# Shaping a minibinder against the HxlR transcriptional activator

A binder at this site has to cover exposed aromatic and aliphatic side chains while accommodating the charged residues that lie among them. Burying the first kind is generally favorable, but burying a charge without a partner is costly. The target is the HTH-type transcriptional activator HxlR from Fusobacterium, and the binder is a helical miniprotein of 92 residues. Every structure and outcome described here is computed, not measured.

Target sequence: MREITCPLEAIFYILRGKWSPMIVWRARLGNQRLTDLKKDILNCNEKMLIQHINELLDYGVLEKIEFDVYPKHTEYRLTKFGWSLIPVLAKFQEIGIGYLQNSQLLTKEK

Starting design: GEDDEANALAFKNQLLMLALVYGIDLPEEALKRAIEKLKKRNGGKMTFDEFDKKITSPEVFSKSMKVARKFKESGSEDPDKLIDDVLDIIFQ

Computed backbone of the complex, before any changes:
């Protein structure tokens, strides 16, 4: 991993790609099992999803919760740092909704 | 049931998200009232899958962001106003 010294670059690297921001966004609703994320994040195979979850764990955005009683299972939740990303992602979501609506309006006007 | 608790957590977290975006103070007692209001409005009718789809829809999200922004701009210190407005958006 190359050295990242710019704060904005660090955040964009953490949230890079199609899947990582979606995983963080879904986790705002509560703890997530892998099966929850598979159901809700379309067009992401399980191998890629596990890879992105592991990266988010490494970056300290998510943390793993192991339930050591039967049936044993794992859940993922946002850390305090992970939660700090949510208001930023909410503004991105709002801007993106407006952008997509404006693109439709511009197309329809032609 | 389990759906009611999942719905309550998701609703609480949605309110906390709105509060973080706009710098709104939501005391713990207001969050407790929000959960009770949700349970009363829902009456056990929505599964979590249904509630999740509702609160994550672009329409509900965008309206909730607008209501939270207007709440902050109004200078209101009554968090129940925000809670009721968001519930109205969800259950319309």
């Amino acid at each position: 991993m190359r050295e990242i010294t710019c704060p904005l670059e660090a955040i964009f690297y953490i949230l890079r790609g199609k899947w990582s921001p979606m995983i963080v966004w879904r986790a705002r609703l509560g703890n997530q099992r892998l099966t929850d994320l598979k159901k809700d994040i379309l067009n992401c195979n399980e191998k890629m999803l596990i890879q992105h979850i592991n990266e988010l764990l490494d970056y300290g955005v998510l943390e793993k919760i192991e339930f050591d009683v039967y049936p044993k299972h794992t859940e993922y939740r946002l850390t305090k740092f992970g939660w700090s990303l949510i208001p930023v992602l909410a503004k991105f979501q709002e801007i993106g909704i407006g952008y997509l609506q404006n693109s439709q309006l511009l197309t329809k006007e032609k | 049931g389990e759906d009611d608790e999942a719905n309550a957590l998701a609703f609480k977290n949605q309110l906390l998200m709105l509060a973080l975006v706009y710098g709104i103070d939501l005391p713990e007692e207001a969050l407790k009232r929000a959960i009770e209001k949700l349970k009363k409005r829902n009456g056990g009718k929505m599964t979590f899958d249904e509630f999740d789809k509702k609160i994550t829809s672009p329409e509900v999200f965008s309206k909730s962001m607008k209501v939270a922004r207007k709440f902050k701009e109004s200078g209101s210190e009554d968090p129940d106003k925000l809670i009721d407005d968001v519930l109205d958006i969800i259950f319309q």

The starting design, which is the first baseline, sets helix 1 against the target's W25, R28, W83 and their neighbors. Helix 3 offers acidic side chains to the target's R26 and K39, and helix 4 covers the stretch from A90 to I97. All mutations are in the binder.

## P58N, S62L and M65Q

In helix 4, P58 rests on the target's I97, S62 grazes the same residue, and M65 lies against A90 and E94. The variant ranks lower, so the baseline stays.

N58 and L62 both contact I97, but Q65 only brushes E94. Helix 1 also loses contacts, although the binder's T56 gains one with the target's L29. A polar amide may be a poor substitute for methionine over A90.

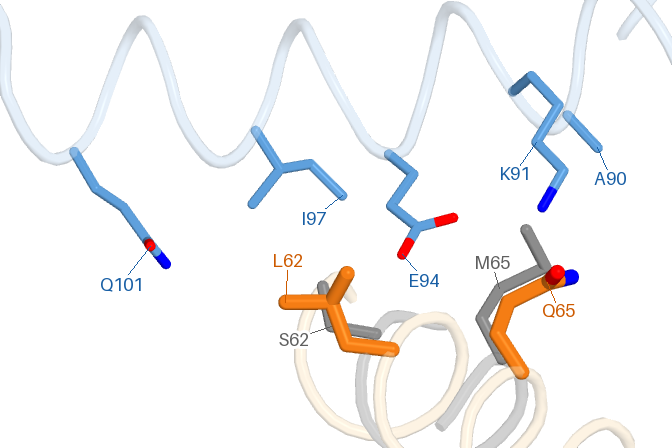
M65Q and S62L near the target's A90, E94 and I97, with old side chains in gray, new ones in orange and target residues in blue. In every panel, a dashed line is a polar contact in that particular model; a bond that most other predictions lack is treated as absent in the text.

## L9I, A10L and F61D

L9 contacts the target's G30, A10 skims L29, and F61 sits among W25, A90, Q93, E94 and I97. Predicted affinity is far lower, and the mutations are dropped.

The binder can no longer be placed reliably on the target. Putting a carboxylate where an aromatic ring lay, close to the acidic E94, is a plausible cause, though the other mutations may contribute.

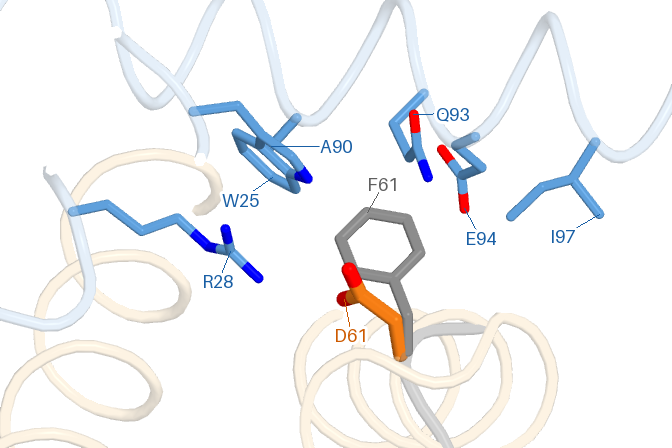
F61D laid onto the baseline's pose, among the target's W25, A90, E94 and I97.

## M17I, Y22N and S62V

M17 in helix 1 reaches the target's W25, I86 and A90. Y22 lightly touches the target's K91 and E94, as S62 does I97. This combination underperforms in silico and is not kept.

I17 holds on to I86 but trades W25 and A90 for R28 and W83. N22 has no lasting contact, and V62 meets I97 while the binder's F61 loses it. The shorter, branched isoleucine may shift how the helices sit.

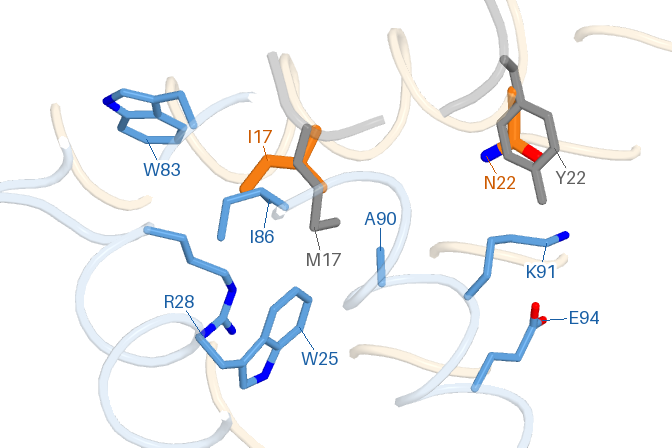
M17I and Y22N with the target's W25, W83, I86, A90 and K91.

## A10V, Y22R and F61V

A10 and Y22 make only glancing contacts, with the target's L29 and with K91 and E94 respectively, whereas F61 spans the surface between W25 and I97. The variant ranks far lower, leaving the baseline in place.

No dependable bound arrangement emerges. Valine is nonpolar but much smaller than phenylalanine, so position 61 may need bulk as well as hydrophobicity; the accompanying mutations leave this uncertain.

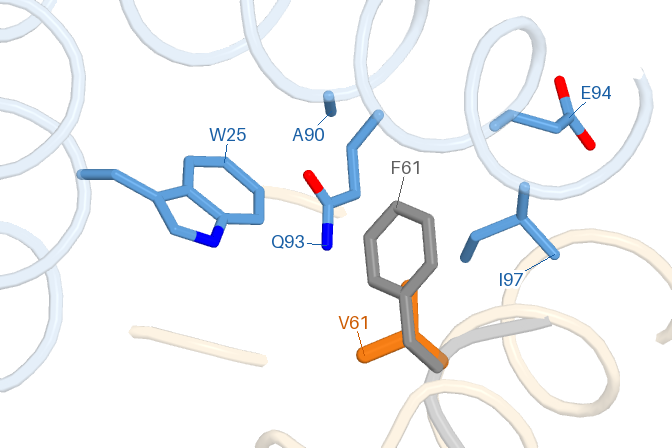
F61V laid onto the baseline's pose, beside the target's W25, A90 and I97.

## L16K, E77K and F91N

L16 is in helix 1, E77 in a loop and F91 in helix 5, and none consistently touches the target. The variant outperforms the baseline in silico, and all three mutations carry forward.

K16 now lies against the target's W83, while K77 and N91 stay off the interface. Lysine can lay its methylene chain along an indole ring with its charge exposed. That may explain the gain, but no variant isolates it.

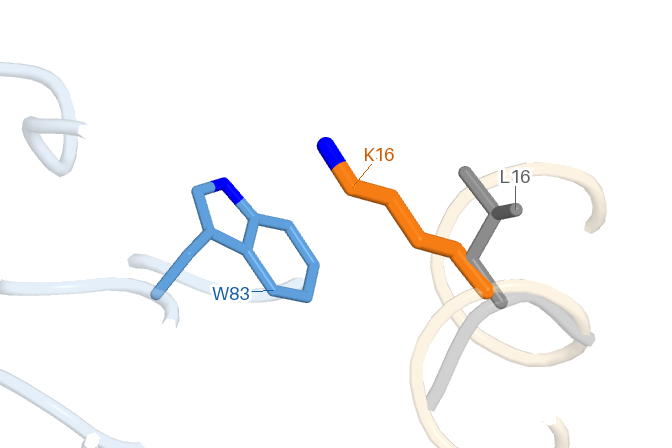
L16K beside the target's W83.

## N13K

N13 in helix 1 forms a hydrogen bond to the backbone of the target's R28 and leans on W83. With lysine here, predicted affinity is far lower, so asparagine stays.

K13 contacts L29 instead, the hydrogen bond disappears, and the binder's K16 and L20 both lose W83. The short amide probably fixes helix 1 where its neighbors can reach that tryptophan.

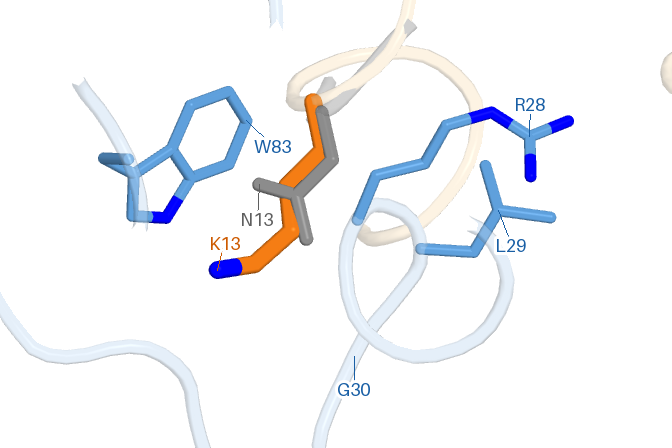
N13K with the target's R28, L29, G30 and W83.

## M17F, M65Y and R69K

M17 touches the target's W25, I86 and A90, and M65 touches A90 and E94. In this baseline, the binder's R69 also forms a salt bridge with E94. The result ranks far lower and is set aside.

The complex is too uncertain for its contacts to be read. Rigid rings in place of both flexible methionines may crowd the surface around A90.

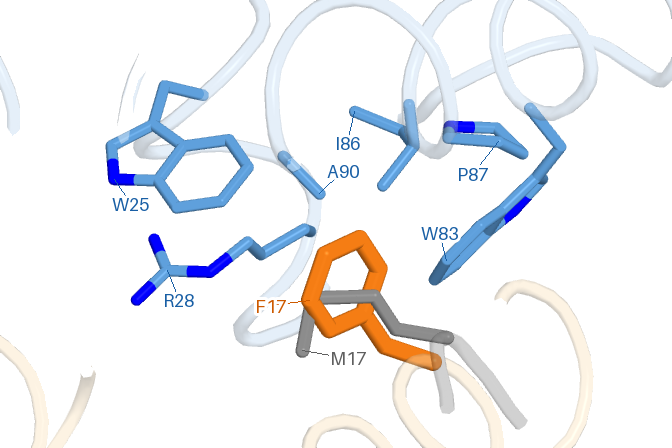
M17F among the target's W25, W83, I86 and A90.

## K16Y and V21M

On helix 1, K16 rests against the target's W83, and V21 against P87 and K91. The pair underperforms in silico by a wide margin, and neither mutation is retained.

The prediction settles on no trustworthy placement. Both replacements add bulk and might hold the helix away from the target, but their effects cannot be separated.

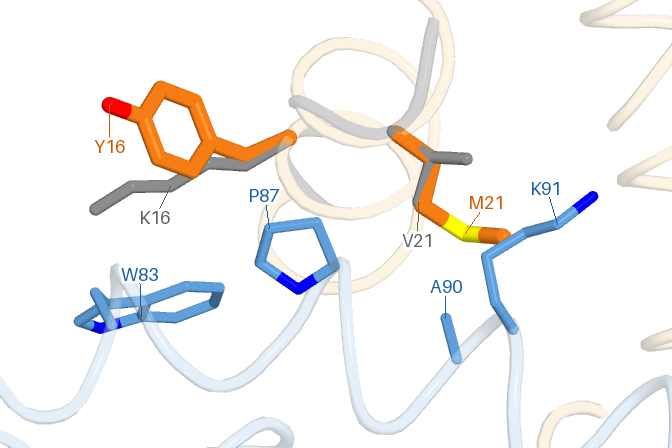
V21M and K16Y laid onto the baseline's pose, near the target's W83, P87 and K91.

## P58N

P58, which contacts the target's I97, now changes alone. Predicted affinity is essentially unchanged, and the baseline keeps proline.

N58 makes the same contact, so the proline ring appears dispensable. This points toward S62L or M65Q as the liability in the first variant, although the baseline has since changed.

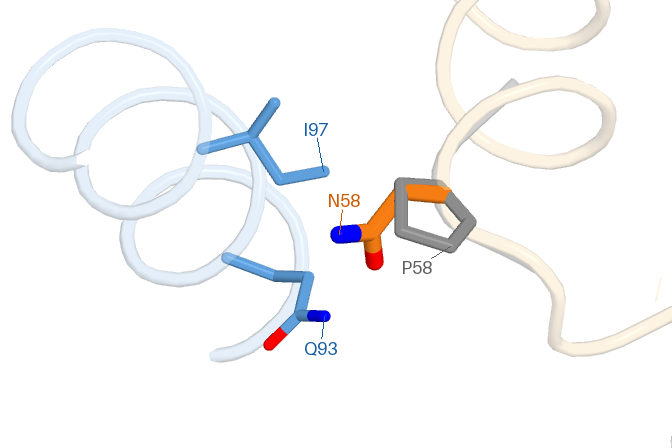
P58N beside the target's Q93 and I97.

## Q14E

Q14 in helix 1 only grazes the target's R28. The glutamate variant ranks higher and becomes the baseline.

E14 forms a salt bridge with R28, and the binder's A10 settles against the target's L29, although M17 loses its contact with W25. Glutamate is nearly the same shape as glutamine, so the likely benefit is a complementary charge at a position already within reach of the arginine.

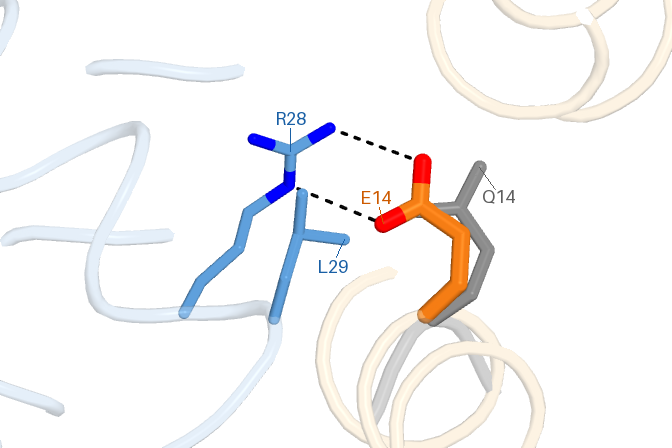
Q14E with the target's R28 and L29.

## K40A

The binder's K40 lies in helix 2 and has no persistent contact with the target. The variant ranks about level with the baseline and is not adopted.

A40 is equally uninvolved, as expected away from the interface. The binder's M17 regains the target's W25 without any evident benefit.

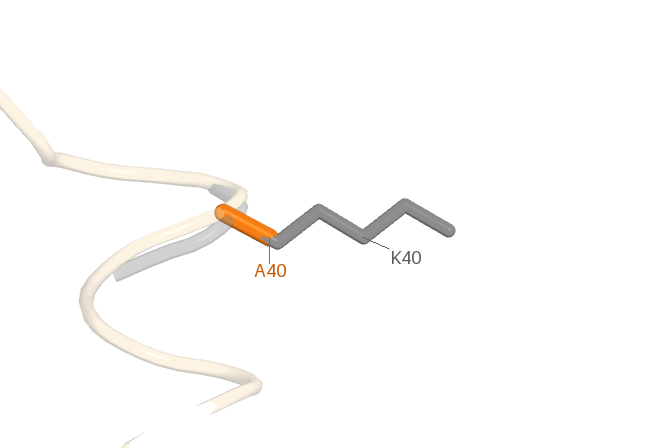
K40A, with no target residue close enough to be drawn.

## N13I, E14Y and L20Y

N13 bonds to the backbone of the target's R28 and touches W83, E14 pairs with the R28 side chain, and L20 covers W83 and P87. Predicted affinity is much lower, and the baseline stands.

No reliable complex is predicted. Isoleucine cannot supply the side-chain hydrogen bond and tyrosine lacks the charge, so losing both polar links to R28 is a likely cause. The bulk of Y20 may add to it.

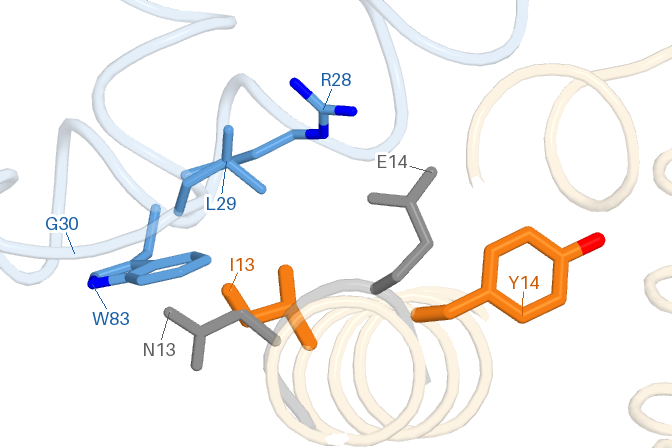
N13I and E14Y near the target's R28, L29 and W83.

## A6R and L9V

Early in helix 1, A6 has no regular partner, and L9 now only skims the target's L29 and G30. This variant outperforms the baseline in silico and replaces it.

R6 reaches the target's D36 to form a salt bridge, despite coming near the positive R33. V9 keeps the same faint contacts as leucine. The new ion pair is an appealing explanation, but the gain belongs to the two mutations together.

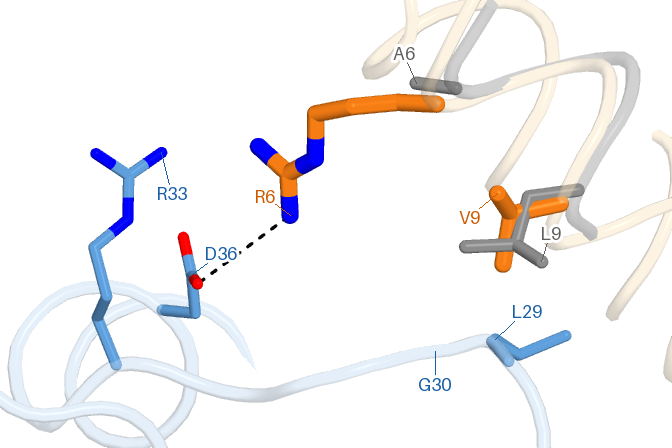
L9V and A6R with the target's L29, G30, R33 and D36.

## D52E and F61I

D52 in helix 3 pairs with the target's R26 near the like-charged D40, and F61 contacts W25, A90, Q93, E94 and I97. The variant ranks far lower and is discarded.

E52 keeps the salt bridge, remains near D40 and adds packing against R26 and L29. I61 retains only W25 and I97, and the binder's K16 loses W83. The reduced coverage at position 61 seems the likelier cause.

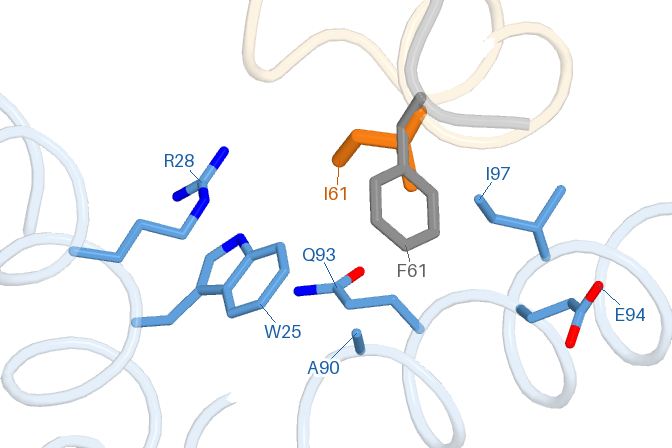
F61I among the target's W25, A90, Q93, E94 and I97.

## M17N

In the current baseline, M17 contacts the target's W25, I86 and A90. Asparagine underperforms heavily in silico, so methionine remains.

N17 reaches only I86. The binder's K16 and L20 lose W83 and its F61 loses E94, while V21 gains the target's K91 and R69 pairs with E94. A short polar side chain probably leaves this hydrophobic patch underfilled and unsettles the packing around it.

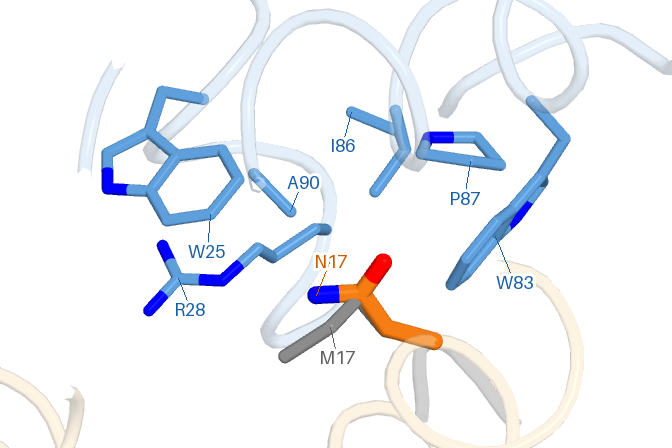
M17N with the target's W25, W83, I86 and A90.

## N13Q

This mutation keeps the amide of N13, which bonds to the target's R28 backbone beside W83, and adds one methylene. Predicted affinity is lower, and the baseline is unchanged.

Q13 contacts L29 and makes no such bond, while the binder's K16 loses W83 and M17 loses A90. The penalty is milder than with lysine, but it suggests that side-chain length matters here as well as the amide.

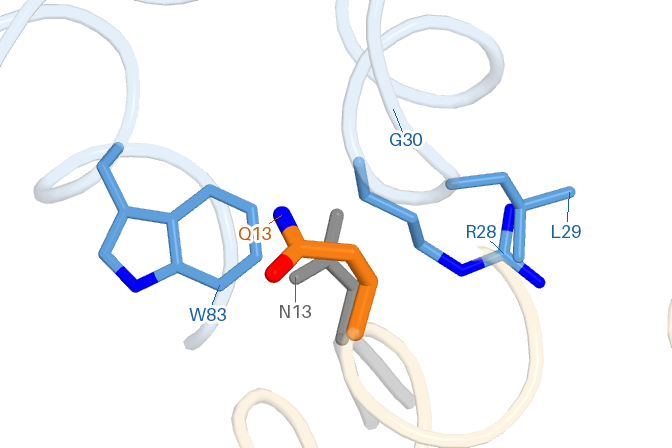
N13Q beside the target's R28, L29 and W83.

## E14Y, M17L and V21I

E14 pairs with the target's R28, M17 lies against W25, I86 and A90, and V21 touches P87. Together the mutations rank far lower, and none is carried forward.

The binder's position is left unresolved. Tyrosine cannot keep the salt bridge, and the two conservative substitutions may also disturb a close fit, but there are no contacts to apportion the blame.

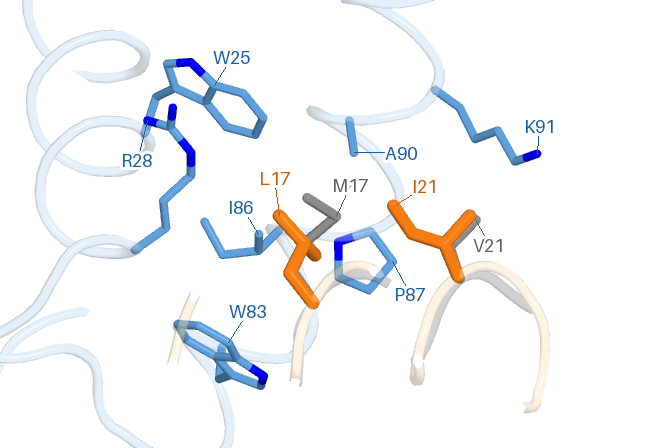
M17L and V21I near the target's W25, I86, P87 and A90.

## T56W

T56 in helix 3 brushes the target's R26, R28 and L29. The tryptophan variant underperforms in silico, and threonine is retained.

W56 lies against the target's M22, W25 and R26, with no loss seen elsewhere, so the contacts do not explain the result. A larger contact surface does not guarantee a better prediction.

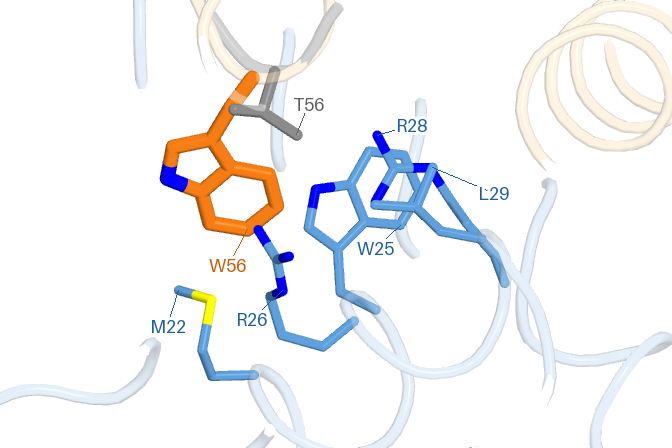
T56W with the target's M22, W25, R26 and L29.

## G1S and F48Y

Neither G1, at the binder's N terminus, nor F48, in helix 3, steadily engages the target. Predicted affinity stays about the same, and so does the choice of baseline.

S1 remains free, and Y48 just reaches the target's R26 and L29. Both positions seem too peripheral for such small changes to matter.

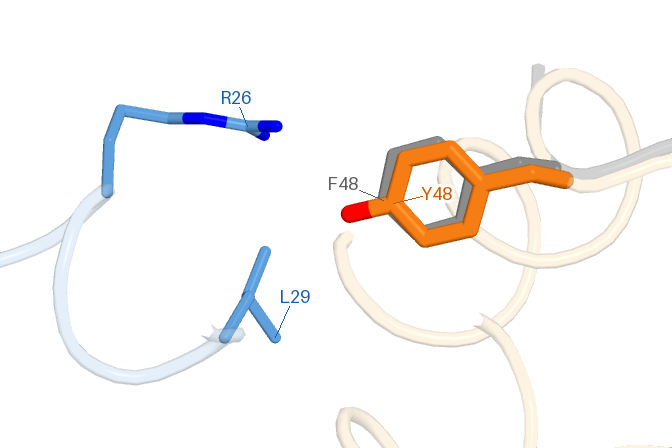
F48Y near the target's R26 and L29.

## The design with A6R, L9V, Q14E, L16K, E77K and F91N

The best design carries these six mutations. It ranks far higher than the starting design, and its interface is predicted with confidence.

Final design: GEDDERNAVAFKNELKMLALVYGIDLPEEALKRAIEKLKKRNGGKMTFDEFDKKITSPEVFSKSMKVARKFKESGSKDPDKLIDDVLDIINQ

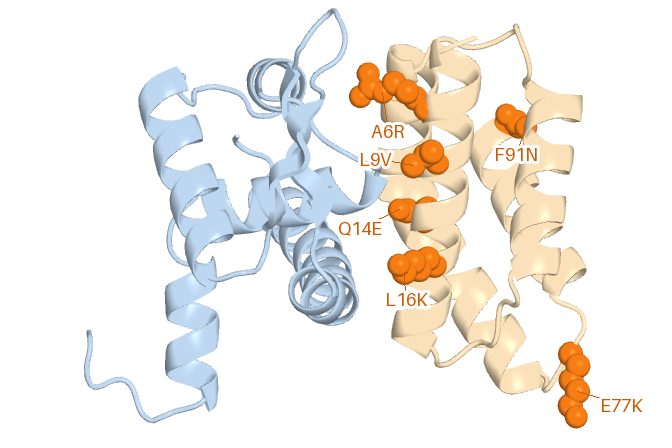
The whole final complex, with the target in pale blue, the binder in pale orange and side chains that differ from the start as orange spheres.

## What this target wants from a binder

The predictions favor a closely fitted nonpolar center: a long, flexible methionine at binder position 17 over the target's W25, I86 and A90, and phenylalanine at 61 between W25 and I97. The case for M17 includes a single mutation, whereas F61 is only ever replaced alongside other residues, each time with a large loss. The binder's L20, V21 and M65 complete this surface, though none is tested alone. Position 13 favors asparagine, whose short amide bonds to the target's R28 backbone.

Around that center, the predictions favor charged side chains at positions that previously made little or no contact. The binder's E14 opposite the target's R28 has the most direct support. Its R6 near D36 and K16 along W83 each belong to a favorable combination, and its D49 and D52 keep salt bridges to the target's K39 and R26.

The predictions argue against lengthening residue 13, putting smaller or polar side chains at 17 or 61, and placing tryptophan at 56. Combinations that add aromatic rings to the contact face of helix 1 also consistently rank far lower.